# Nanobody variants against archaeal ribosomal protein uL23

The target, from archaeal large ribosomal subunit protein uL23: MKRTIILEKVKATEKVVRQIETENVLVFVVDRSISKPEIKKEVENVFDVEVQKVRTHTSKNKKIAYVKLKPEFVAADVATKLGVI

The starting nanobody: EVQLVESGGGVVQPGRSLRLSCAASGFTLSKSPMHWVRQAPGKGLEWIGNIWKRDLIVYNPSLKSLVTISRDDSTNTLYLQMNSLRAEDTAIYYCARDQLNIRKDAPPEPPSWGKGTLVTVSS

Predicted complex (target, then binder):
Amino acid sequence: MKRTIILEKVKATEKVVRQIETENVLVFVVDRSISKPEIKKEVENVFDVEVQKVRTHTSKNKKIAYVKLKPEFVAADVATKLGVI
Amino acid sequence: EVQLVESGGGVVQPGRSLRLSCAASGFTLSKSPMHWVRQAPGKGLEWIGNIWKRDLIVYNPSLKSLVTISRDDSTNTLYLQMNSLRAEDTAIYYCARDQLNIRKDAPPEPPSWGKGTLVTVSS
């Protein structure tokens, strides 16, 4: 059974915007229980992109995912169209 | 042939709710990013929000508390629920299919638009 993965936007600080533009990453909050492979698959399904790698930073209740797209995709354009920056 | 037909507009009193529909044909609605946009008389376009595959929804922060976007895949229809309507919500409401080319070497394509449905909020 595939569990529901909710991708939540993060506040678009100057640092986050620079990371999107320079590191080619999308940034989301996900439930702490969601694994890196699950995040990769969900982002690829939602945005029709290919993910190069996922980095995560875990707080007590939430996980921040930095989802690096393969070079042929532009994360900044996705973020702009999504309305998060 | 891609077609988008908005419906559900009309005259409503302030404080009421209204649900708009966007019937899509020629493509599978759930597989494209879809937007709701409005244009008040004499004003520019104002983005309301979008819905992506797997029901990722993002709203214009100014309107987030007033609107809900949803989609019915069985009828290939997009919805906009609007609550607590005000005179300033009077506008033509459009749905749009976004065809993002997010690859580096291709220019973006313009969205496909419906003809719009007029909502008039008057006392």

The site spans target helix residues Glu42, Val46, Phe47, Val78, Lys81 and Leu82, and loop residues including Asp48, Val49 and Pro71 to Val74. Numbering is sequential along each chain, not by an antibody scheme. All structures and outcomes are computed rather than measured. Each variant is made from the best design so far, the parent sequence.

## 1. Leucine 56 to phenylalanine

Binder Leu56, in CDR2, rests against target Val46, Phe47 and Leu82. In a word, the mutation's predicted effect is neutral, and the parent sequence stays. The ring adds target Leu7 and Phe28, but binder Asn50 and Lys53 lose hydrogen bonds to the target backbone, perhaps cancelling the gain.

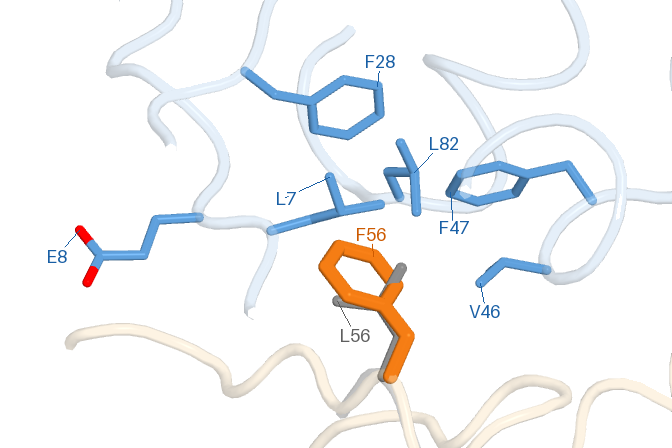
Leucine 56 (gray) to phenylalanine (orange), with target Leu7, Phe28, Val46, Phe47 and Leu82 in blue. Only one of the repeated predictions is pictured each time, with dashes for its possible hydrogen bonds; the text goes by what most predictions agree on, which may be fewer bonds.

## 2. Aspartate 98 to glutamate

Binder Asp98, in CDR3, only grazes target Lys81. The binder bearing glutamate is predicted to underperform the parent sequence by far. It cannot be placed reliably, so contacts offer no explanation.

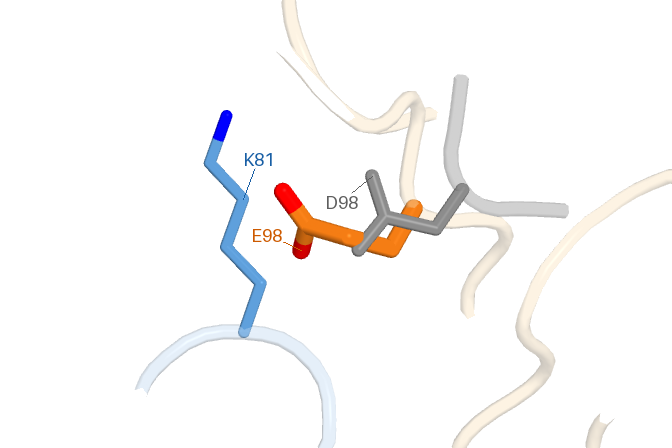
Aspartate 98 to glutamate, beside target Lys81.

## 3. Leucine 56 to tryptophan

Binder Leu56 still meets target Val46, Phe47 and Leu82. Versus the parent sequence, this variant is expected to be the weaker binder. Its placement is uncertain, though the indole may be too large for this patch.

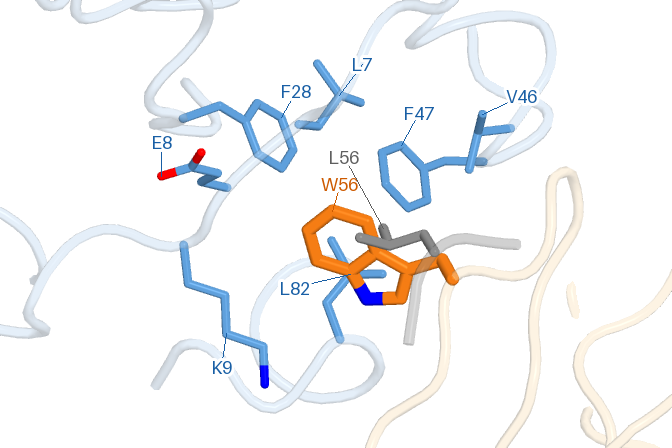
Leucine 56 to tryptophan, near target Leu7, Phe28, Phe47 and Leu82.

## 4. Isoleucine 102 to phenylalanine

Binder Ile102, in CDR3, touches target Val49, Phe73 and Val78. The one-word prediction is better, and the mutation joins the parent sequence. Phe102 trades target Phe73 for Asp77 and Lys81, and its backbone hydrogen-bonds to that of target Val74. The larger, flat side chain probably fills this space more fully.

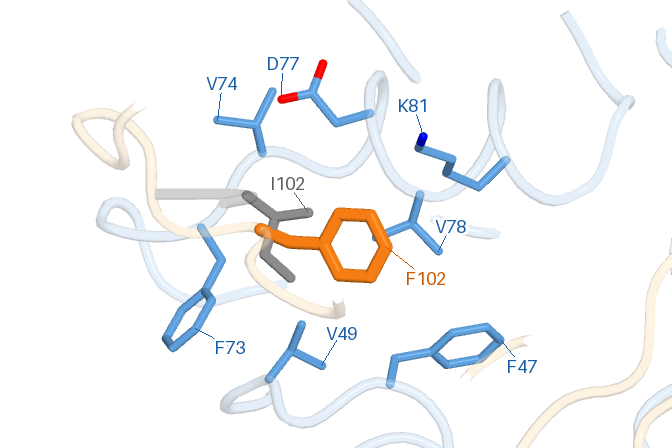
Isoleucine 102 to phenylalanine, among target Val49, Asp77, Val78 and Lys81.

## 5. Leucine 56 to phenylalanine, with Phe102

Binder Leu56 now touches target Leu7, Val46 and Phe47, but no longer Leu82. The binder bearing Phe56 far outperforms the parent sequence in the prediction and replaces it. The ring recovers target Leu82 and adds Phe28, while binder Leu100 reaches target Phe47. This mutation was neutral alongside Ile102, so its benefit appears to depend on Phe102, perhaps because no hydrogen bonds are now sacrificed.

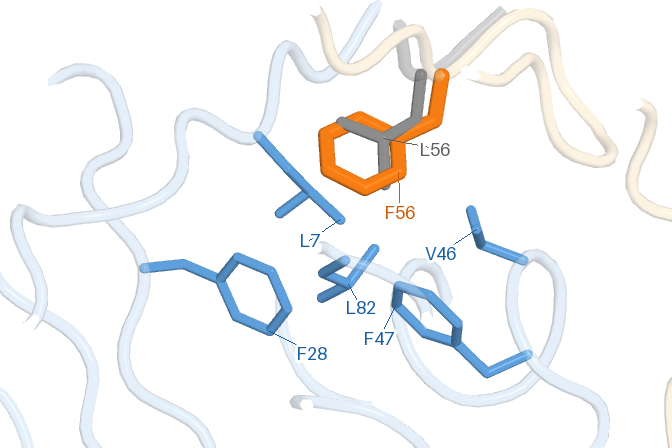
Leucine 56 to phenylalanine, among target Leu7, Phe28, Val46, Phe47 and Leu82.

## 6. Lysine 53 to histidine

Binder Lys53, in CDR2, lies against target Val46 and forms a salt bridge with Asp48. Against the parent sequence, the variant is modelled as a much weaker binder. Histidine exchanges both contacts for a hydrogen bond to the backbone of target Asn45. Shorter and mostly uncharged, it probably cannot replace the ion pair.

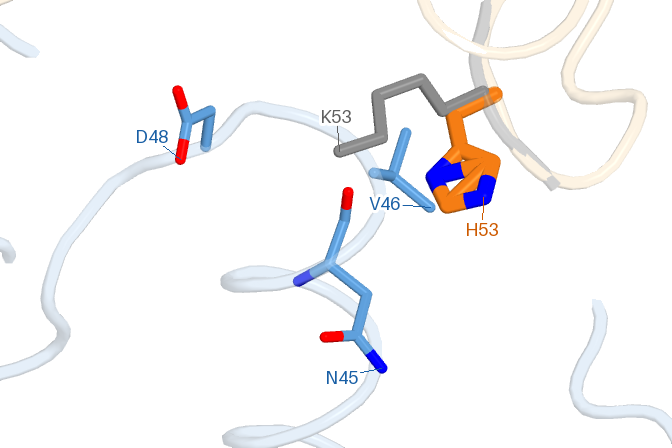
Lysine 53 to histidine, near target Asn45, Val46 and Asp48.

## 7. Lysine 104 to proline

Binder Lys104, in CDR3, hydrogen-bonds to the target backbone at Pro71 and Glu72 and touches Val74. In short, the prediction is much worse. Proline merely rests on target Glu72. It has neither a backbone NH nor a side-chain donor, which likely explains the lost bonds.

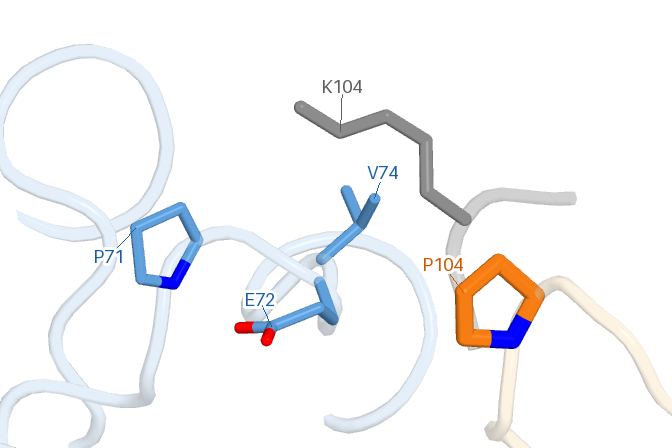
Lysine 104 to proline, beside target Pro71, Glu72 and Val74.

## 8. Phenylalanine 102 to tryptophan

Binder Phe102 sits among target Val49, Asp77, Val78 and Lys81. The binder bearing tryptophan is computed to fall far behind the parent sequence. It keeps these contacts and adds a hydrogen bond to the backbone of target Phe47, but binder Leu100 loses that residue. The extra bulk may disturb neighboring packing.

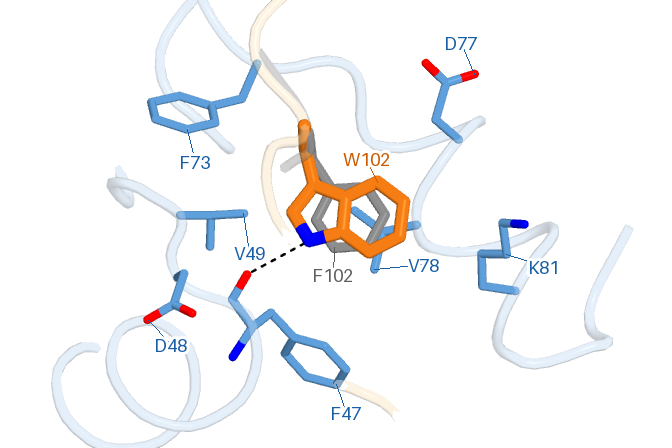
Phenylalanine 102 to tryptophan, among target Phe47, Val49, Val78 and Lys81.

## 9. Lysine 53 to tyrosine

Binder Lys53 contacts target Val46 and pairs with Asp48. Versus the parent sequence, predicted binding is far weaker. Tyrosine keeps target Val46 and touches Leu7, hydrogen-bonding to its backbone. However, the Asp48 salt bridge disappears, as does that between binder Arg54 and target Glu42. New packing apparently cannot repay these losses.

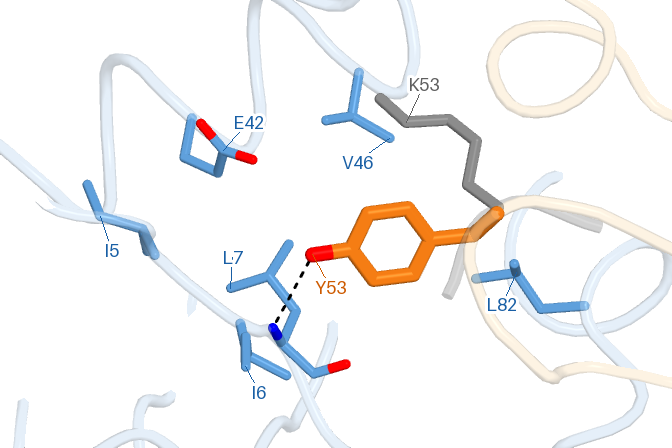
Lysine 53 to tyrosine near target Leu7, Glu42 and Val46, with the old binder laid onto the new pose.

## 10. Leucine 29 to isoleucine

Binder Leu29, in CDR1, makes no consistent target contact. In a word, the prediction is worse. Isoleucine makes none either, so contacts do not explain the result; its β-branch might alter the loop's shape.

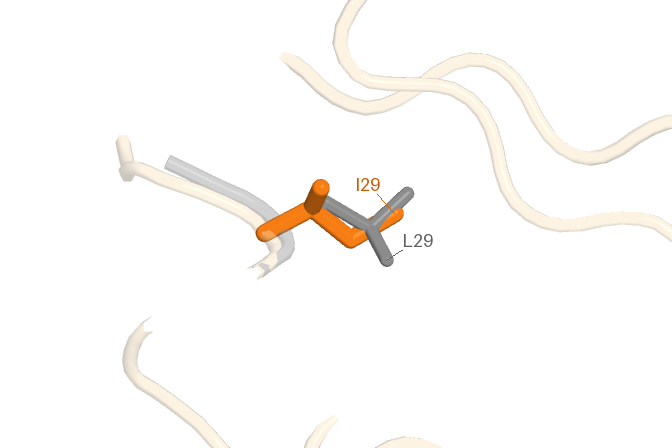
Leucine 29 to isoleucine, with no target residue close enough to draw.

## 11. Arginine 103 to glutamate

Binder Arg103, in CDR3, leans on target Phe73. The binder bearing glutamate is predicted to trail the parent sequence badly. No dependable binding geometry emerges, but repulsion from nearby target Glu72 and Asp77 is plausible.

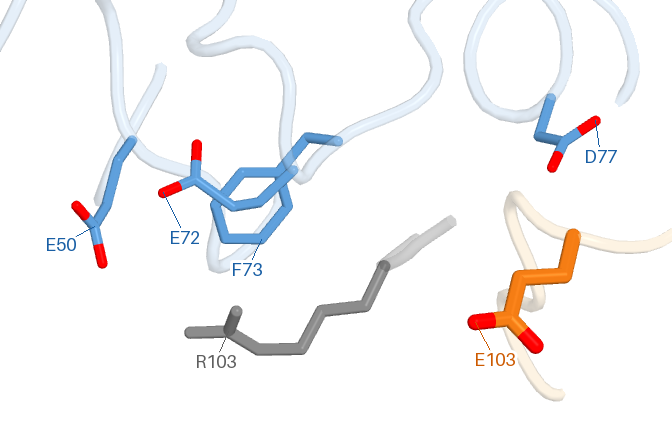
Arginine 103 to glutamate, laid onto the earlier design's pose, near target Glu50, Glu72, Phe73 and Asp77.

## 12. Tryptophan 52 to arginine

Binder Trp52, in CDR2, covers target Phe47, Lys81 and Leu82. Relative to the parent sequence, much weaker binding is expected. The variant has no reliable placement; arginine presumably suits this patch poorly, bringing positive charge toward nonpolar residues and a lysine.

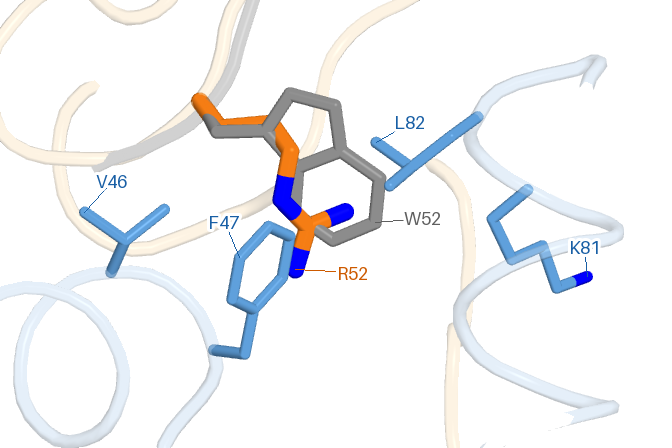
Tryptophan 52 to arginine, laid onto the earlier design's pose, near target Phe47, Lys81 and Leu82.

## 13. Leucine 100 to phenylalanine

Binder Leu100, in CDR3, touches target Phe47 and Asp48. Summed up in a word, the computed outcome is worse. The ring meets target Lys81 instead, and binder Asp98 loses its packing there, while binder Phe56 leaves target Phe28. Phenylalanine may not fit where leucine sits.

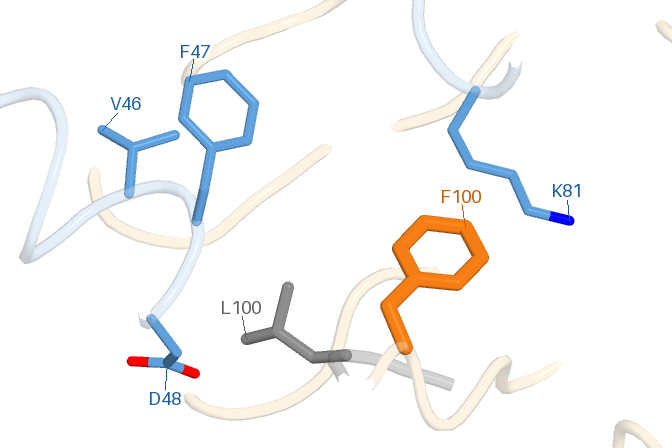
Leucine 100 to phenylalanine, near target Phe47, Asp48 and Lys81.

## 14. Aspartate 98 to arginine

Binder Asp98 now forms a salt bridge with target Lys81. The binder bearing arginine greatly underperforms the parent sequence in the prediction. Arginine still touches that lysine, probably replacing attraction with repulsion. Glutamate also fared poorly, in an earlier background, so length may matter alongside charge.

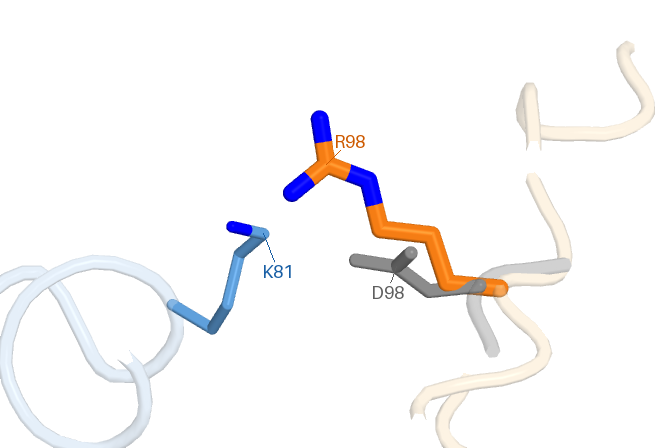
Aspartate 98 to arginine, beside target Lys81.

## 15. Proline 33 to isoleucine

Binder Pro33, in CDR1, has no persistent contact with the target. Versus the parent sequence, this variant is predicted to be the stronger binder, and it is carried forward. Isoleucine reaches target Lys81, and binder Lys53 settles against target Asp48, although binder Phe56 loses target Phe28. Nonpolar packing along the target lysine's hydrocarbon chain may supply the gain.

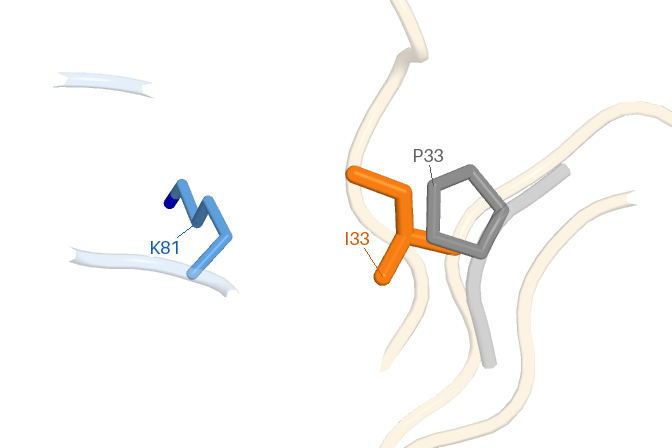
Proline 33 to isoleucine, beside target Lys81.

## 16. Phenylalanine 102 to methionine

Binder Phe102 still touches target Val49, Asp77, Val78 and Lys81. The prediction, in a word, is worse. Methionine keeps the same partners, while binder Lys53 loses packing against target Asp48. A flexible chain may fill this space less well than a rigid ring.

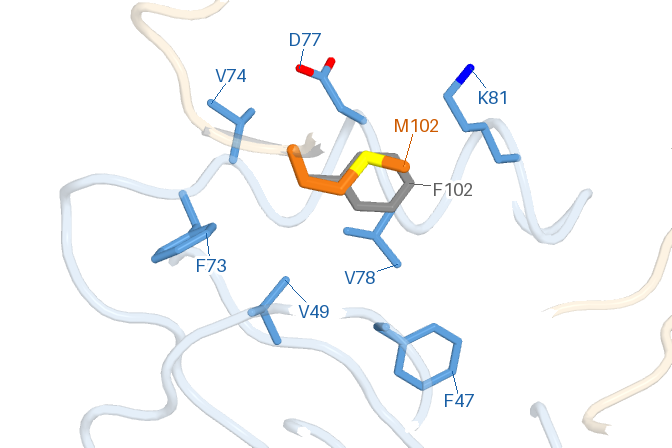
Phenylalanine 102 to methionine, among target Val49, Asp77, Val78 and Lys81.

## 17. Phenylalanine 102 to tyrosine

This mutation adds a hydroxyl to the binder ring lying among target Val49, Asp77, Val78 and Lys81. The binder bearing it is predicted to do far worse than the parent sequence. The ring's contacts persist, while target Lys81 loses binder Ile33 and gains a hydrogen bond from the backbone of binder Gln99. These shifts hardly explain so large a drop; burying the hydroxyl may be costly.

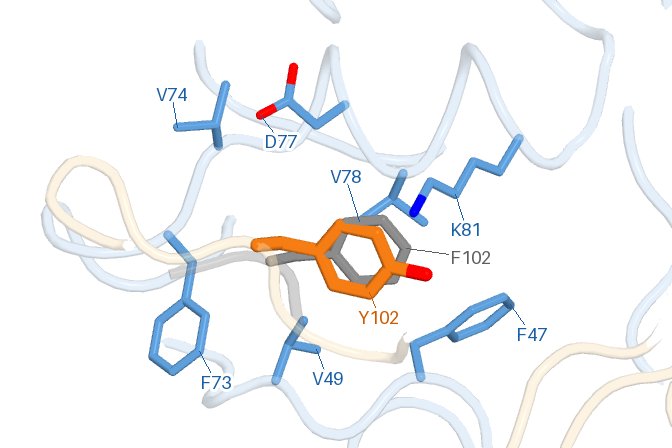
Phenylalanine 102 to tyrosine, among target Val49, Asp77, Val78 and Lys81.

## What this target wants from a binder

The best design comes from variant 15 and is predicted to be far better than the start. It combines proline 33 to isoleucine, leucine 56 to phenylalanine and isoleucine 102 to phenylalanine.

Its sequence: EVQLVESGGGVVQPGRSLRLSCAASGFTLSKSIMHWVRQAPGKGLEWIGNIWKRDFIVYNPSLKSLVTISRDDSTNTLYLQMNSLRAEDTAIYYCARDQLNFRKDAPPEPPSWGKGTLVTVSS

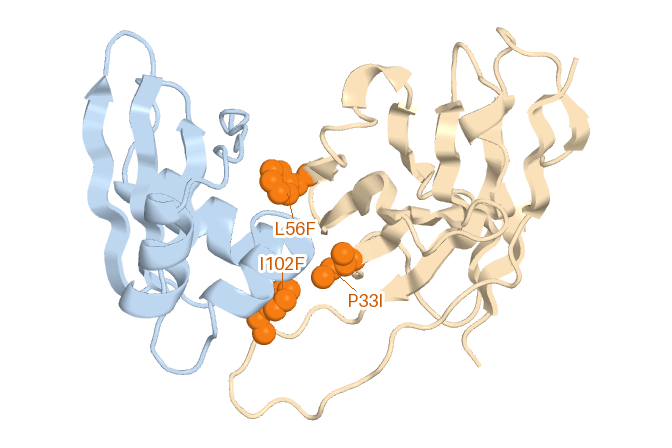
The final complex, with the target pale blue, the binder pale orange and the mutated side chains as orange spheres.

The predictions favor a nonpolar core of well-matched side chains. Binder Trp52 and Phe56 cover target Phe47 and Leu82, binder Leu100 adjoins target Phe47, and binder Phe102 sits against target Val49 and Val78. Target Lys81 is best served by nonpolar packing from binder Ile33 and a short acidic partner, Asp98.

Around this core, they favor positive binder residues at 53 and 54, facing target Asp48 and Glu42, along with arginine at 103 and a hydrogen-bond donor at 104. They disfavor charge reversal at binder positions 98 and 103, arginine at 52, rings at 53 and 100, proline at 104 and isoleucine at 29. At 56 and 102, they favor phenylalanine in both places together, and none of the larger rings tried.